Substitutions in a minibinder against Holospora ribosomal protein bL21

The target is large ribosomal subunit protein bL21 from Holospora.

Target sequence: MYTVLKTGGKQYRVEQGRFLDVERLPCSVGDVLNLDGWSIQLEGAVLPAKILAVSLGEIKSKKVLIFKKKRRHNYRRKRGHRQVLTRVRIESIEI

Starting binder sequence: GPSPLERLKEAYKRGDVKGIMAALPAAFEIGEDDPEYLDAVLEVLAPIIEFLQERQAEEAAENQ

In silico complex, binder last:
Amino acid sequence: MYTVLKTGGKQYRVEQGRFLDVERLPCSVGDVLNLDGWSIQLEGAVLPAKILAVSLGEIKSKKVLIFKKKRRHNYRRKRGHRQVLTRVRIESIEI
Amino acid sequence: GPSPLERLKEAYKRGDVKGIMAALPAAFEIGEDDPEYLDAVLEVLAPIIEFLQERQAEEAAENQ
């Protein structure tokens, strides 16, 4: 059985009690979030899942563009670009 | 042989539910240590979920 959270046009594998960083959500630290997803049963049945999470706030991640010296020009130096994500803790998964 | 992600994609293209479910454990296992691999698995899983739901609805209708 696998639980998949769908939010922000992306999918994430989730488990109760785990943390994950998702596409930015309009929420504040401490907000309780009711998120939607799916539970995939071992036999291939898919059930709707309600995922309760708590926002831990926004974080910035560092995205490093590692590209084997494919450097022939100086365009827009994207060094140090960071995406803003929302960190959440999964409190419960209700099938 | 083909990776679990490739097996997942091929099983989905064939509509092979048993093949889909057989590939998932190994795909997620690799994804535990490889975030980019996990992202690719989850992206493929989105249309797979829709396929499984449609199959479930068709089976329910056939039992009417």
């Amino acid at each position: 059985m696998y639980t998949v959270l769908k939010t922000g046009g992306k999918q994430y594998r989730v488990e109760q009690g785990r943390f994950l960083d998702v596409e930015r959500l309009p929420c504040s630290v401490g907000d309780v979030l009711n998120l939607d997803g799916w539970s995939i049963q071992l036999e291939g049945a898919v059930l709707p899942a309600k995922i309760l999470a708590v926002s831990l706030g926004e974080i910035k991640s560092k995205k490093v563009l590692i590209f084997k010296k494919k450097r022939r020009h100086n365009y827009r130096r994207k060094r140090g670009h960071r995406q803003v994500l929302t960190r959440v803790r999964i409190e419960s998964i209700e099938i | 042989g083909p990776s679990p992600l490739e097996r997942l994609k091929e099983a989905y293209k064939r509509g092979d539910v048993k093949g889909i479910m057989a590939a998932l454990p190994a795909a997620f296992e690799i994804g535990e240590d490889d975030p980019e691999y996990l992202d690719a698995v989850l992206e493929v899983l989105a249309p797979i979920i829709e396929f499984l739901q449609e199959r479930q609805a068709e089976e329910a209708a056939e039992n009417q």

All structures and binding outcomes here are computational predictions, and none has been measured.

Step 1. Phe28Ile/Gln56Arg changes both of the binder's contacting helices. Phe28, in helix 2, rests on target Tyr2 and Arg13, while Gln56, in helix 3, lies against target Ala45 and Val46 and hydrogen-bonds to the Val46 backbone. Computed binding drops sharply, and the starting design remains the incumbent. The variant has no reliable pose. Losing the aromatic ring or disturbing the hydrogen bond could be responsible, but the pair cannot be separated.

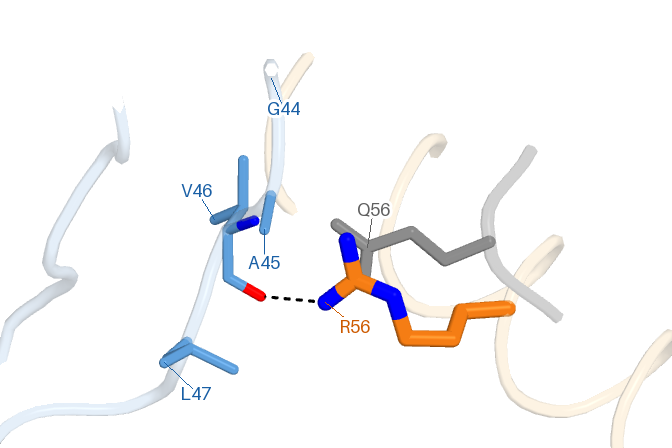
Gln56Arg near target Ala45 and Val46, with the old side chain gray, the new one orange and target residues blue. Dashes in these pictures mark polar contacts in a single prediction; the text counts only contacts that most of the models share.

Step 2. Glu43Gly/Gln53Asp replaces two helix 3 residues, one grazing target Gln11 and the other packed against target Trp38 and Val46. The pair is predicted to be very damaging and is dropped. No dependable pose emerges. Glycine may loosen the helix, or aspartate may sit poorly beside those hydrophobic side chains.

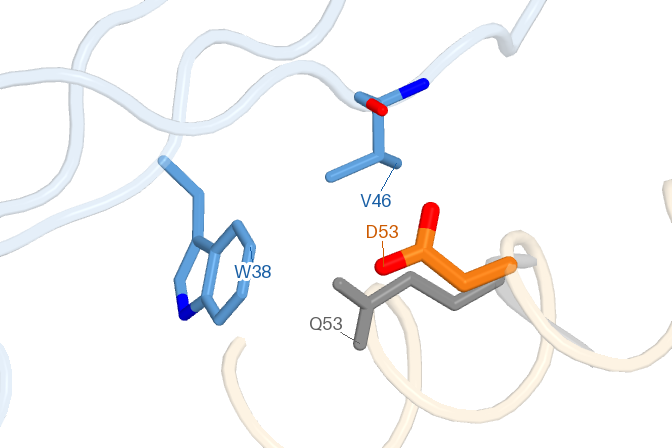
Gln53Asp, laid onto the earlier design's pose, with target Trp38 and Val46.

Step 3. Leu45Phe puts a ring in place of the helix 3 leucine that touches target Ile40. The modelled interaction gets much weaker, so leucine stays. The binder cannot be placed with confidence, perhaps because the larger, stiffer side chain does not fit here.

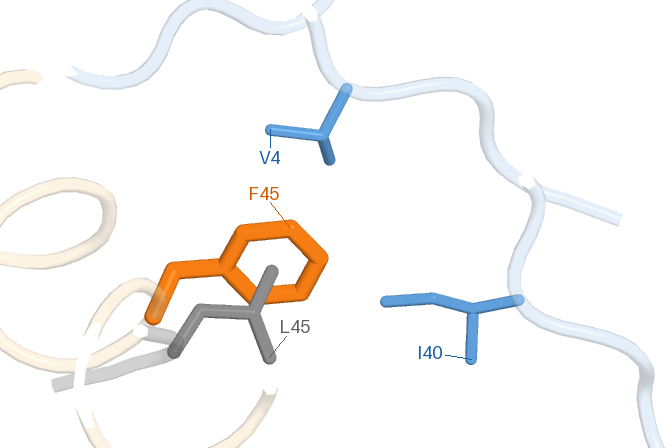
Leu45Phe with target Val4 and Ile40.

Step 4. Leu45Asn makes the same neighbor of target Ile40 shorter and polar. It is far inferior by the score and is discarded, again with an uncertain pose. Together with phenylalanine, this suggests that the site needs both leucine's shape and its nonpolar character.

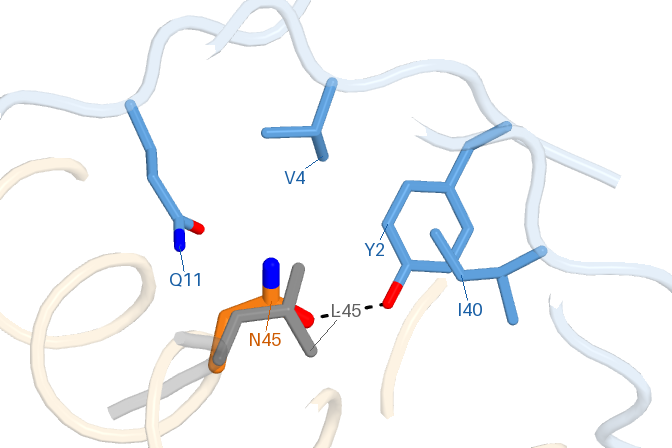
Leu45Asn with target Tyr2, Val4, Gln11 and Ile40.

Step 5. Leu42Ser shrinks a helix 3 residue that lies across target Gln11 and Tyr12. It is predicted to be tolerated, without displacing the incumbent. Serine keeps touching Gln11 and hydrogen-bonds to its backbone. Binder Asp39 gains a salt bridge to target Lys10, Pro25 settles on target Tyr2, and Leu45 moves from target Ile40 to Val4. Binder Ala46 and Ile49 lose target Gln11 and Ile40, respectively. The new contacts plausibly offset the lost packing.

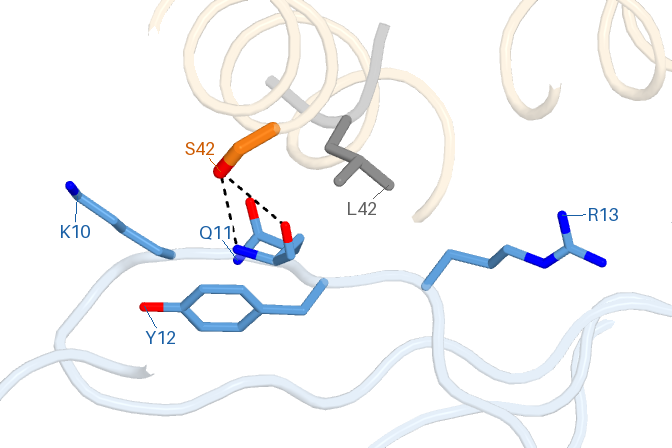
Leu42Ser with target Lys10, Gln11, Tyr12 and Arg13.

Step 6. Leu45Asn/Ala46Leu alters adjacent binder residues that contact target Ile40 and Gln11, respectively. Computed binding goes far down, and neither is kept. There is no trustworthy pose to inspect. Asn45 was already damaging alone, so all we learn about Leu46 is that it does not rescue it.

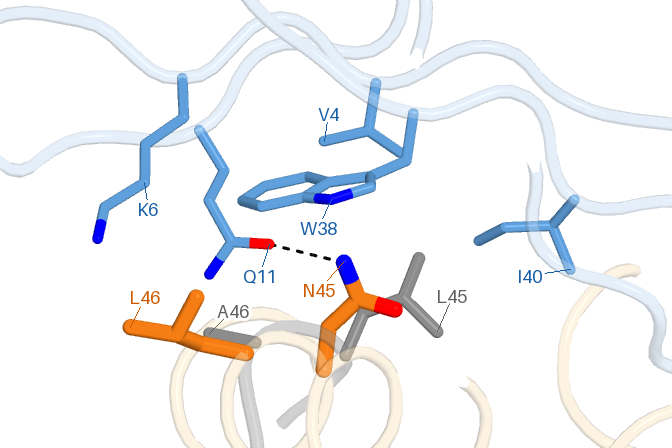
Leu45Asn/Ala46Leu with target Val4, Gln11, Trp38 and Ile40.

Step 7. Leu24Phe enlarges a helix 2 residue that only brushes target Tyr2. The incumbent is far superior by the score. The ring reaches target Ile40, but binder Leu45 loses that residue, and Leu42 comes off target Gln11 and Tyr12. The added bulk seems to displace helix 3, costing more than the new contact brings.

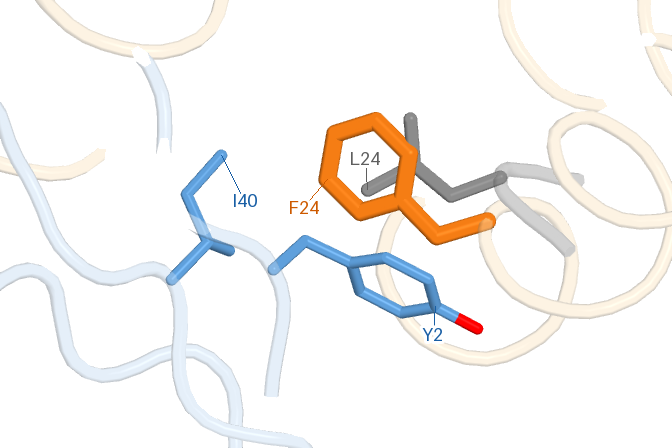
Leu24Phe with target Tyr2 and Ile40.

Step 8. Ile48Val trims a helix 3 residue with no lasting target contact. Computed binding is about level, and the incumbent stands. Valine also stays clear of the target, which probably explains why the missing carbon matters little.

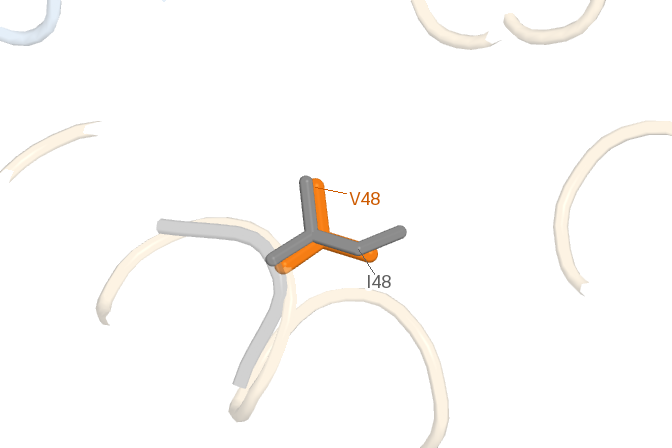
Ile48Val, with no target residue close enough to draw.

Step 9. Leu42Ala cuts the binder side chain on target Gln11 and Tyr12 down to a methyl group. This is predicted to be highly damaging and is rejected. Alanine hardly reaches Gln11, while binder Leu45 and Ala46 lose target Ile40 and Gln11. Since the similarly small serine was tolerated, the position appears to need either substantial packing or a hydrogen bond to the target strand, and alanine supplies neither.

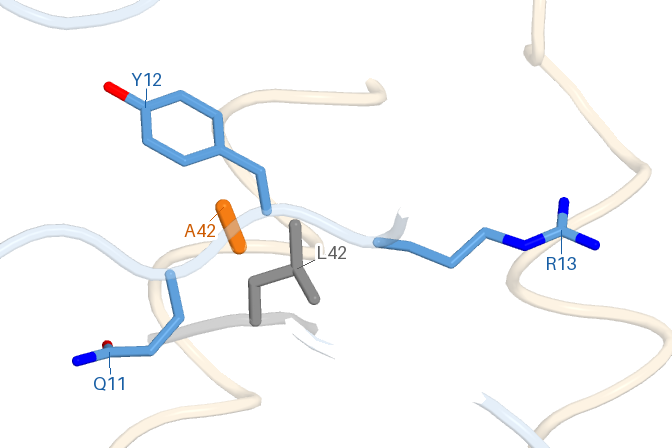
Leu42Ala with target Gln11, Tyr12 and Arg13.

Step 10. Glu32Lys reverses the charge of a helix 2 residue in slight contact with target Arg13. The modelled interaction is essentially unchanged, so glutamate remains. Lysine makes no persistent contact. Presumably the glutamate contributed little, and the flexible lysine can avoid the arginine's positive charge.

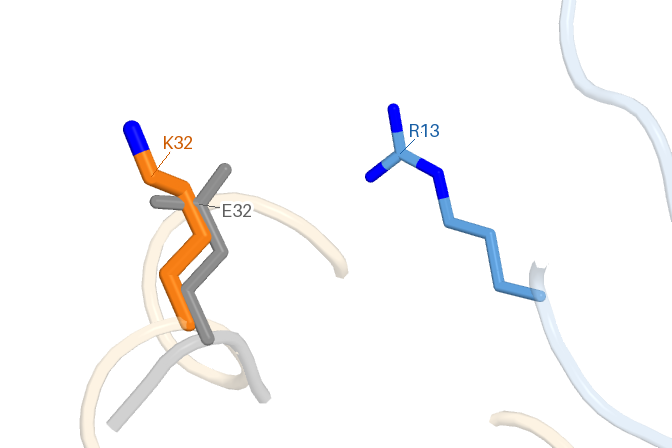
Glu32Lys with target Arg13.

Step 11. Pro25Gly removes a helix 2 proline that skims target Tyr2. Computed binding goes up, and this variant becomes the incumbent. Glycine touches Tyr2 just as lightly, so the contacts do not explain the gain. Freeing the backbone from the proline ring might let the helix settle differently.

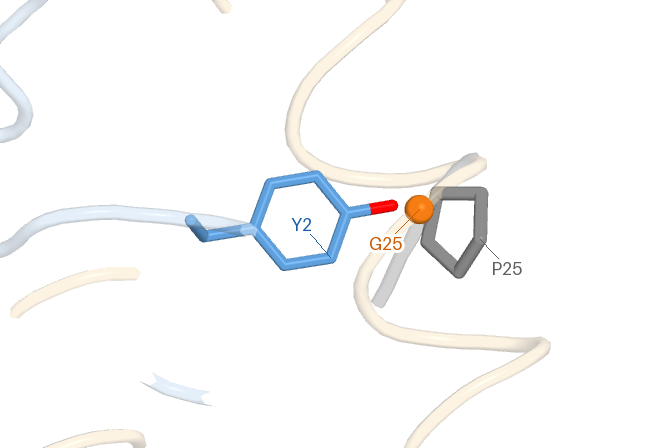
Pro25Gly with target Tyr2.

Step 12. Glu32Asp/Leu42Asn is made on the Gly25 design, where Glu32 grazes target Arg13 and Leu42 rests on target Tyr12. The pair is predicted to be advantageous and is carried forward. Asp32 forms a salt bridge with Arg13, although it also sits near the like-charged target Glu15. Asn42 packs against target Gln11 and Tyr12 and hydrogen-bonds to the Arg13 backbone. Binder Leu45 trades target Ile40 for Val4, and Leu24 leaves target Tyr2. Engaging both the side chain and backbone of Arg13 is a plausible reason, but neither substitution can be credited alone.

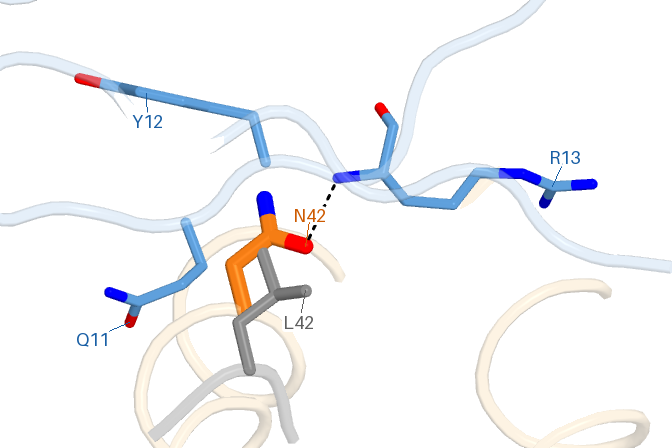
Leu42Asn with target Gln11, Tyr12 and Arg13.

Step 13. Pro47Ala replaces a helix 3 proline that has no regular contact with the target. The score rates it about even with the incumbent, which keeps its proline. Alanine makes no steady contact either, and neighboring Ala46 loses target Gln11. Alanine usually suits a helix better, but no net benefit shows here.

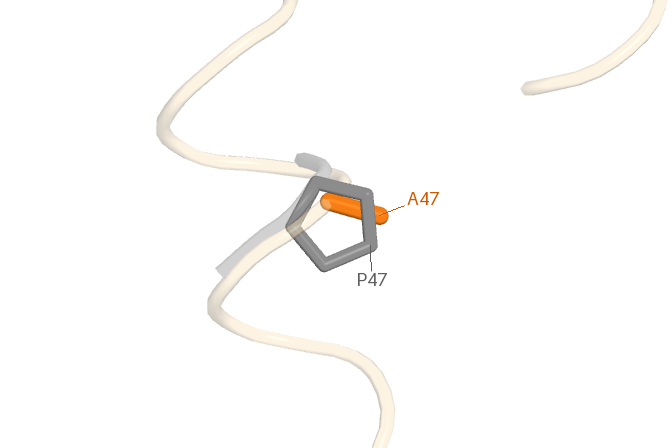
Pro47Ala, with no target residue within drawing range.

Step 14. Phe28Leu swaps the binder's ring on target Tyr2 and Arg13 for an aliphatic side chain. The modelled interaction becomes far weaker, and phenylalanine is retained. Leucine touches the same residues, but binder Asn42 loses target Tyr12 and its hydrogen bond to the Arg13 backbone. New contacts from binder Leu24, Asp32 and Leu38 to target Ile40, Arg18 and Tyr12, respectively, do not compensate. A flat ring probably fits better against tyrosine and arginine, holding the binder where Asn42 can make its bond.

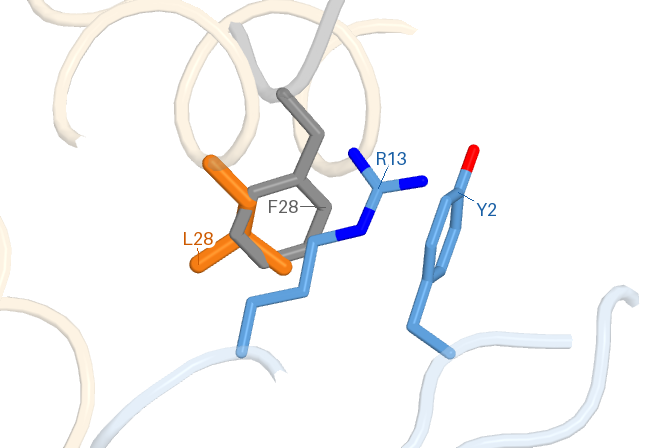
Phe28Leu with target Tyr2 and Arg13.

Step 15. Ala46Pro/Glu54Arg changes a helix 3 residue touching target Gln11 and another that stays off the target. The result is much inferior by the score and is set aside. Pro46 still meets Gln11, and Arg54 finds no steady partner. Binder Phe28 shifts from target Tyr2 to Val4, Asn42 loses target Tyr12, and Met21 and Leu24 make new contacts with Tyr2. A proline directly before Pro47 may distort the helix, though the charge reversal cannot be ruled out.

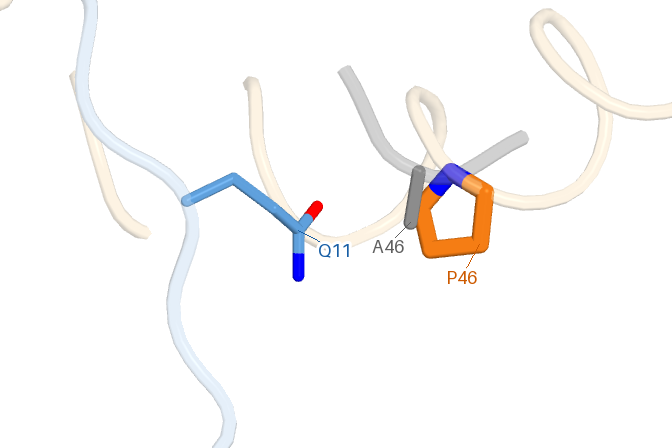
Ala46Pro with target Gln11.

Step 16. Phe28Met/Leu45Gln replaces the binder residue on target Tyr2 and Arg13 and the one now on target Val4 and Gln11. Computed binding falls steeply, leaving the incumbent in place. Met28 keeps the ring's partners, while Gln45 turns to Tyr2 and hydrogen-bonds to it. Binder Leu24 gains Tyr2, but Met21 loses it and Asn42 loses target Tyr12. Either substitution could be at fault, since removing the ring at 28 and making 45 polar were each predicted to be damaging earlier.

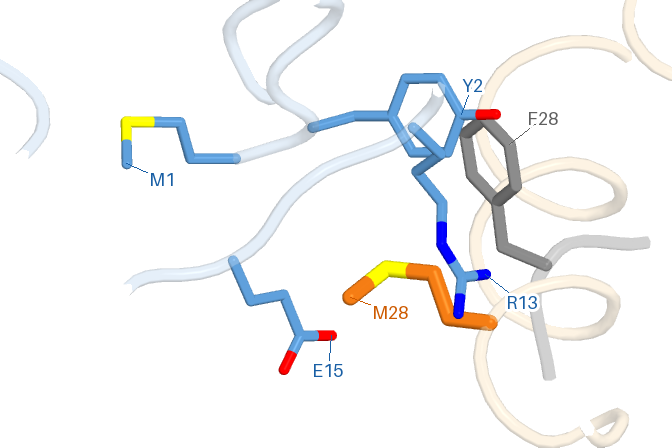
Phe28Met with target Met1, Tyr2, Arg13 and Glu15.

Step 17. Ala22Glu adds a charge at a helix 2 position with no consistent target contact. It is predicted to be tolerated but offers no gain and is not adopted. Glutamate stays away from the target too, probably facing solvent.

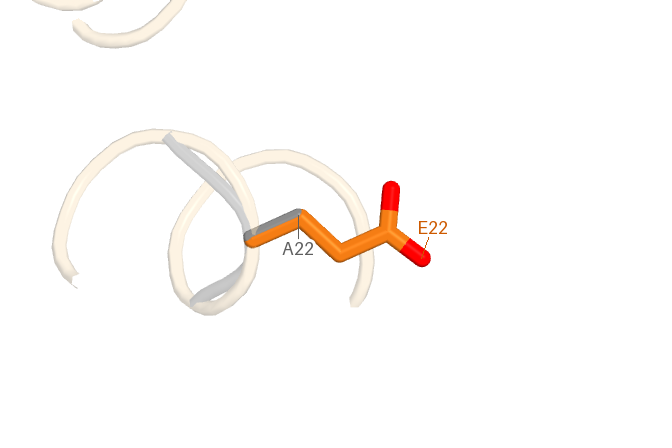
Ala22Glu, with no target residue near enough to show.

The best design overall is the step 12 incumbent, carrying Pro25Gly/Glu32Asp/Leu42Asn. It is far superior to the start by the score, and its interface is predicted with confidence.

Final binder sequence: GPSPLERLKEAYKRGDVKGIMAALGAAFEIGDDDPEYLDAVNEVLAPIIEFLQERQAEEAAENQ

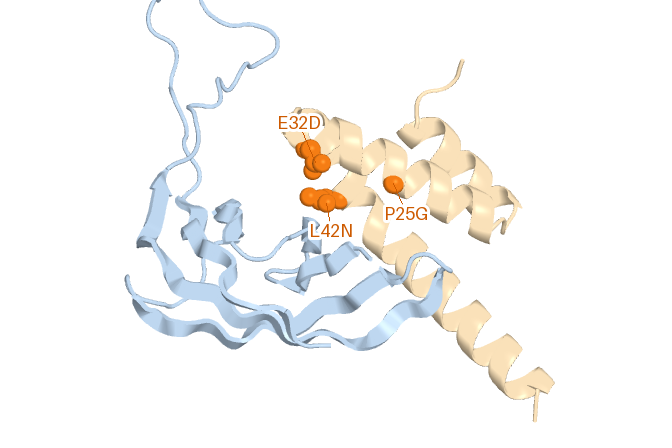
The final complex, with the target pale blue, the binder pale orange and side chains that differ from the start as orange spheres.

The predictions favor a binder that covers the target's hydrophobic strand residues with well-fitted nonpolar side chains. That means an aromatic ring at binder position 28 against target Tyr2 and Arg13, and leucine at 45 against target Val4 and Gln11. Binder Met21 covers target Tyr2, Ile40, Leu42 and Gly44, while binder Ile49 covers target Val4, Trp38 and Ile40. Binder Leu52 and Gln53 meet target Val46, and Gln56 hydrogen-bonds to its backbone. None of these last five positions was varied alone, so their requirements are less certain.

Around target Gln11 to Arg13, the predictions favor polar partners, namely asparagine at binder position 42 to bond with the backbone, together with aspartate at 32 for the salt bridge. They also prefer glycine to proline at 25, while positions 22, 47 and 48 tolerate the substitutions tried. They argue against losing the ring at 28, aromatic bulk at 24 or 45, a polar side chain at 45, alanine at 42 and, more tentatively, proline at 46.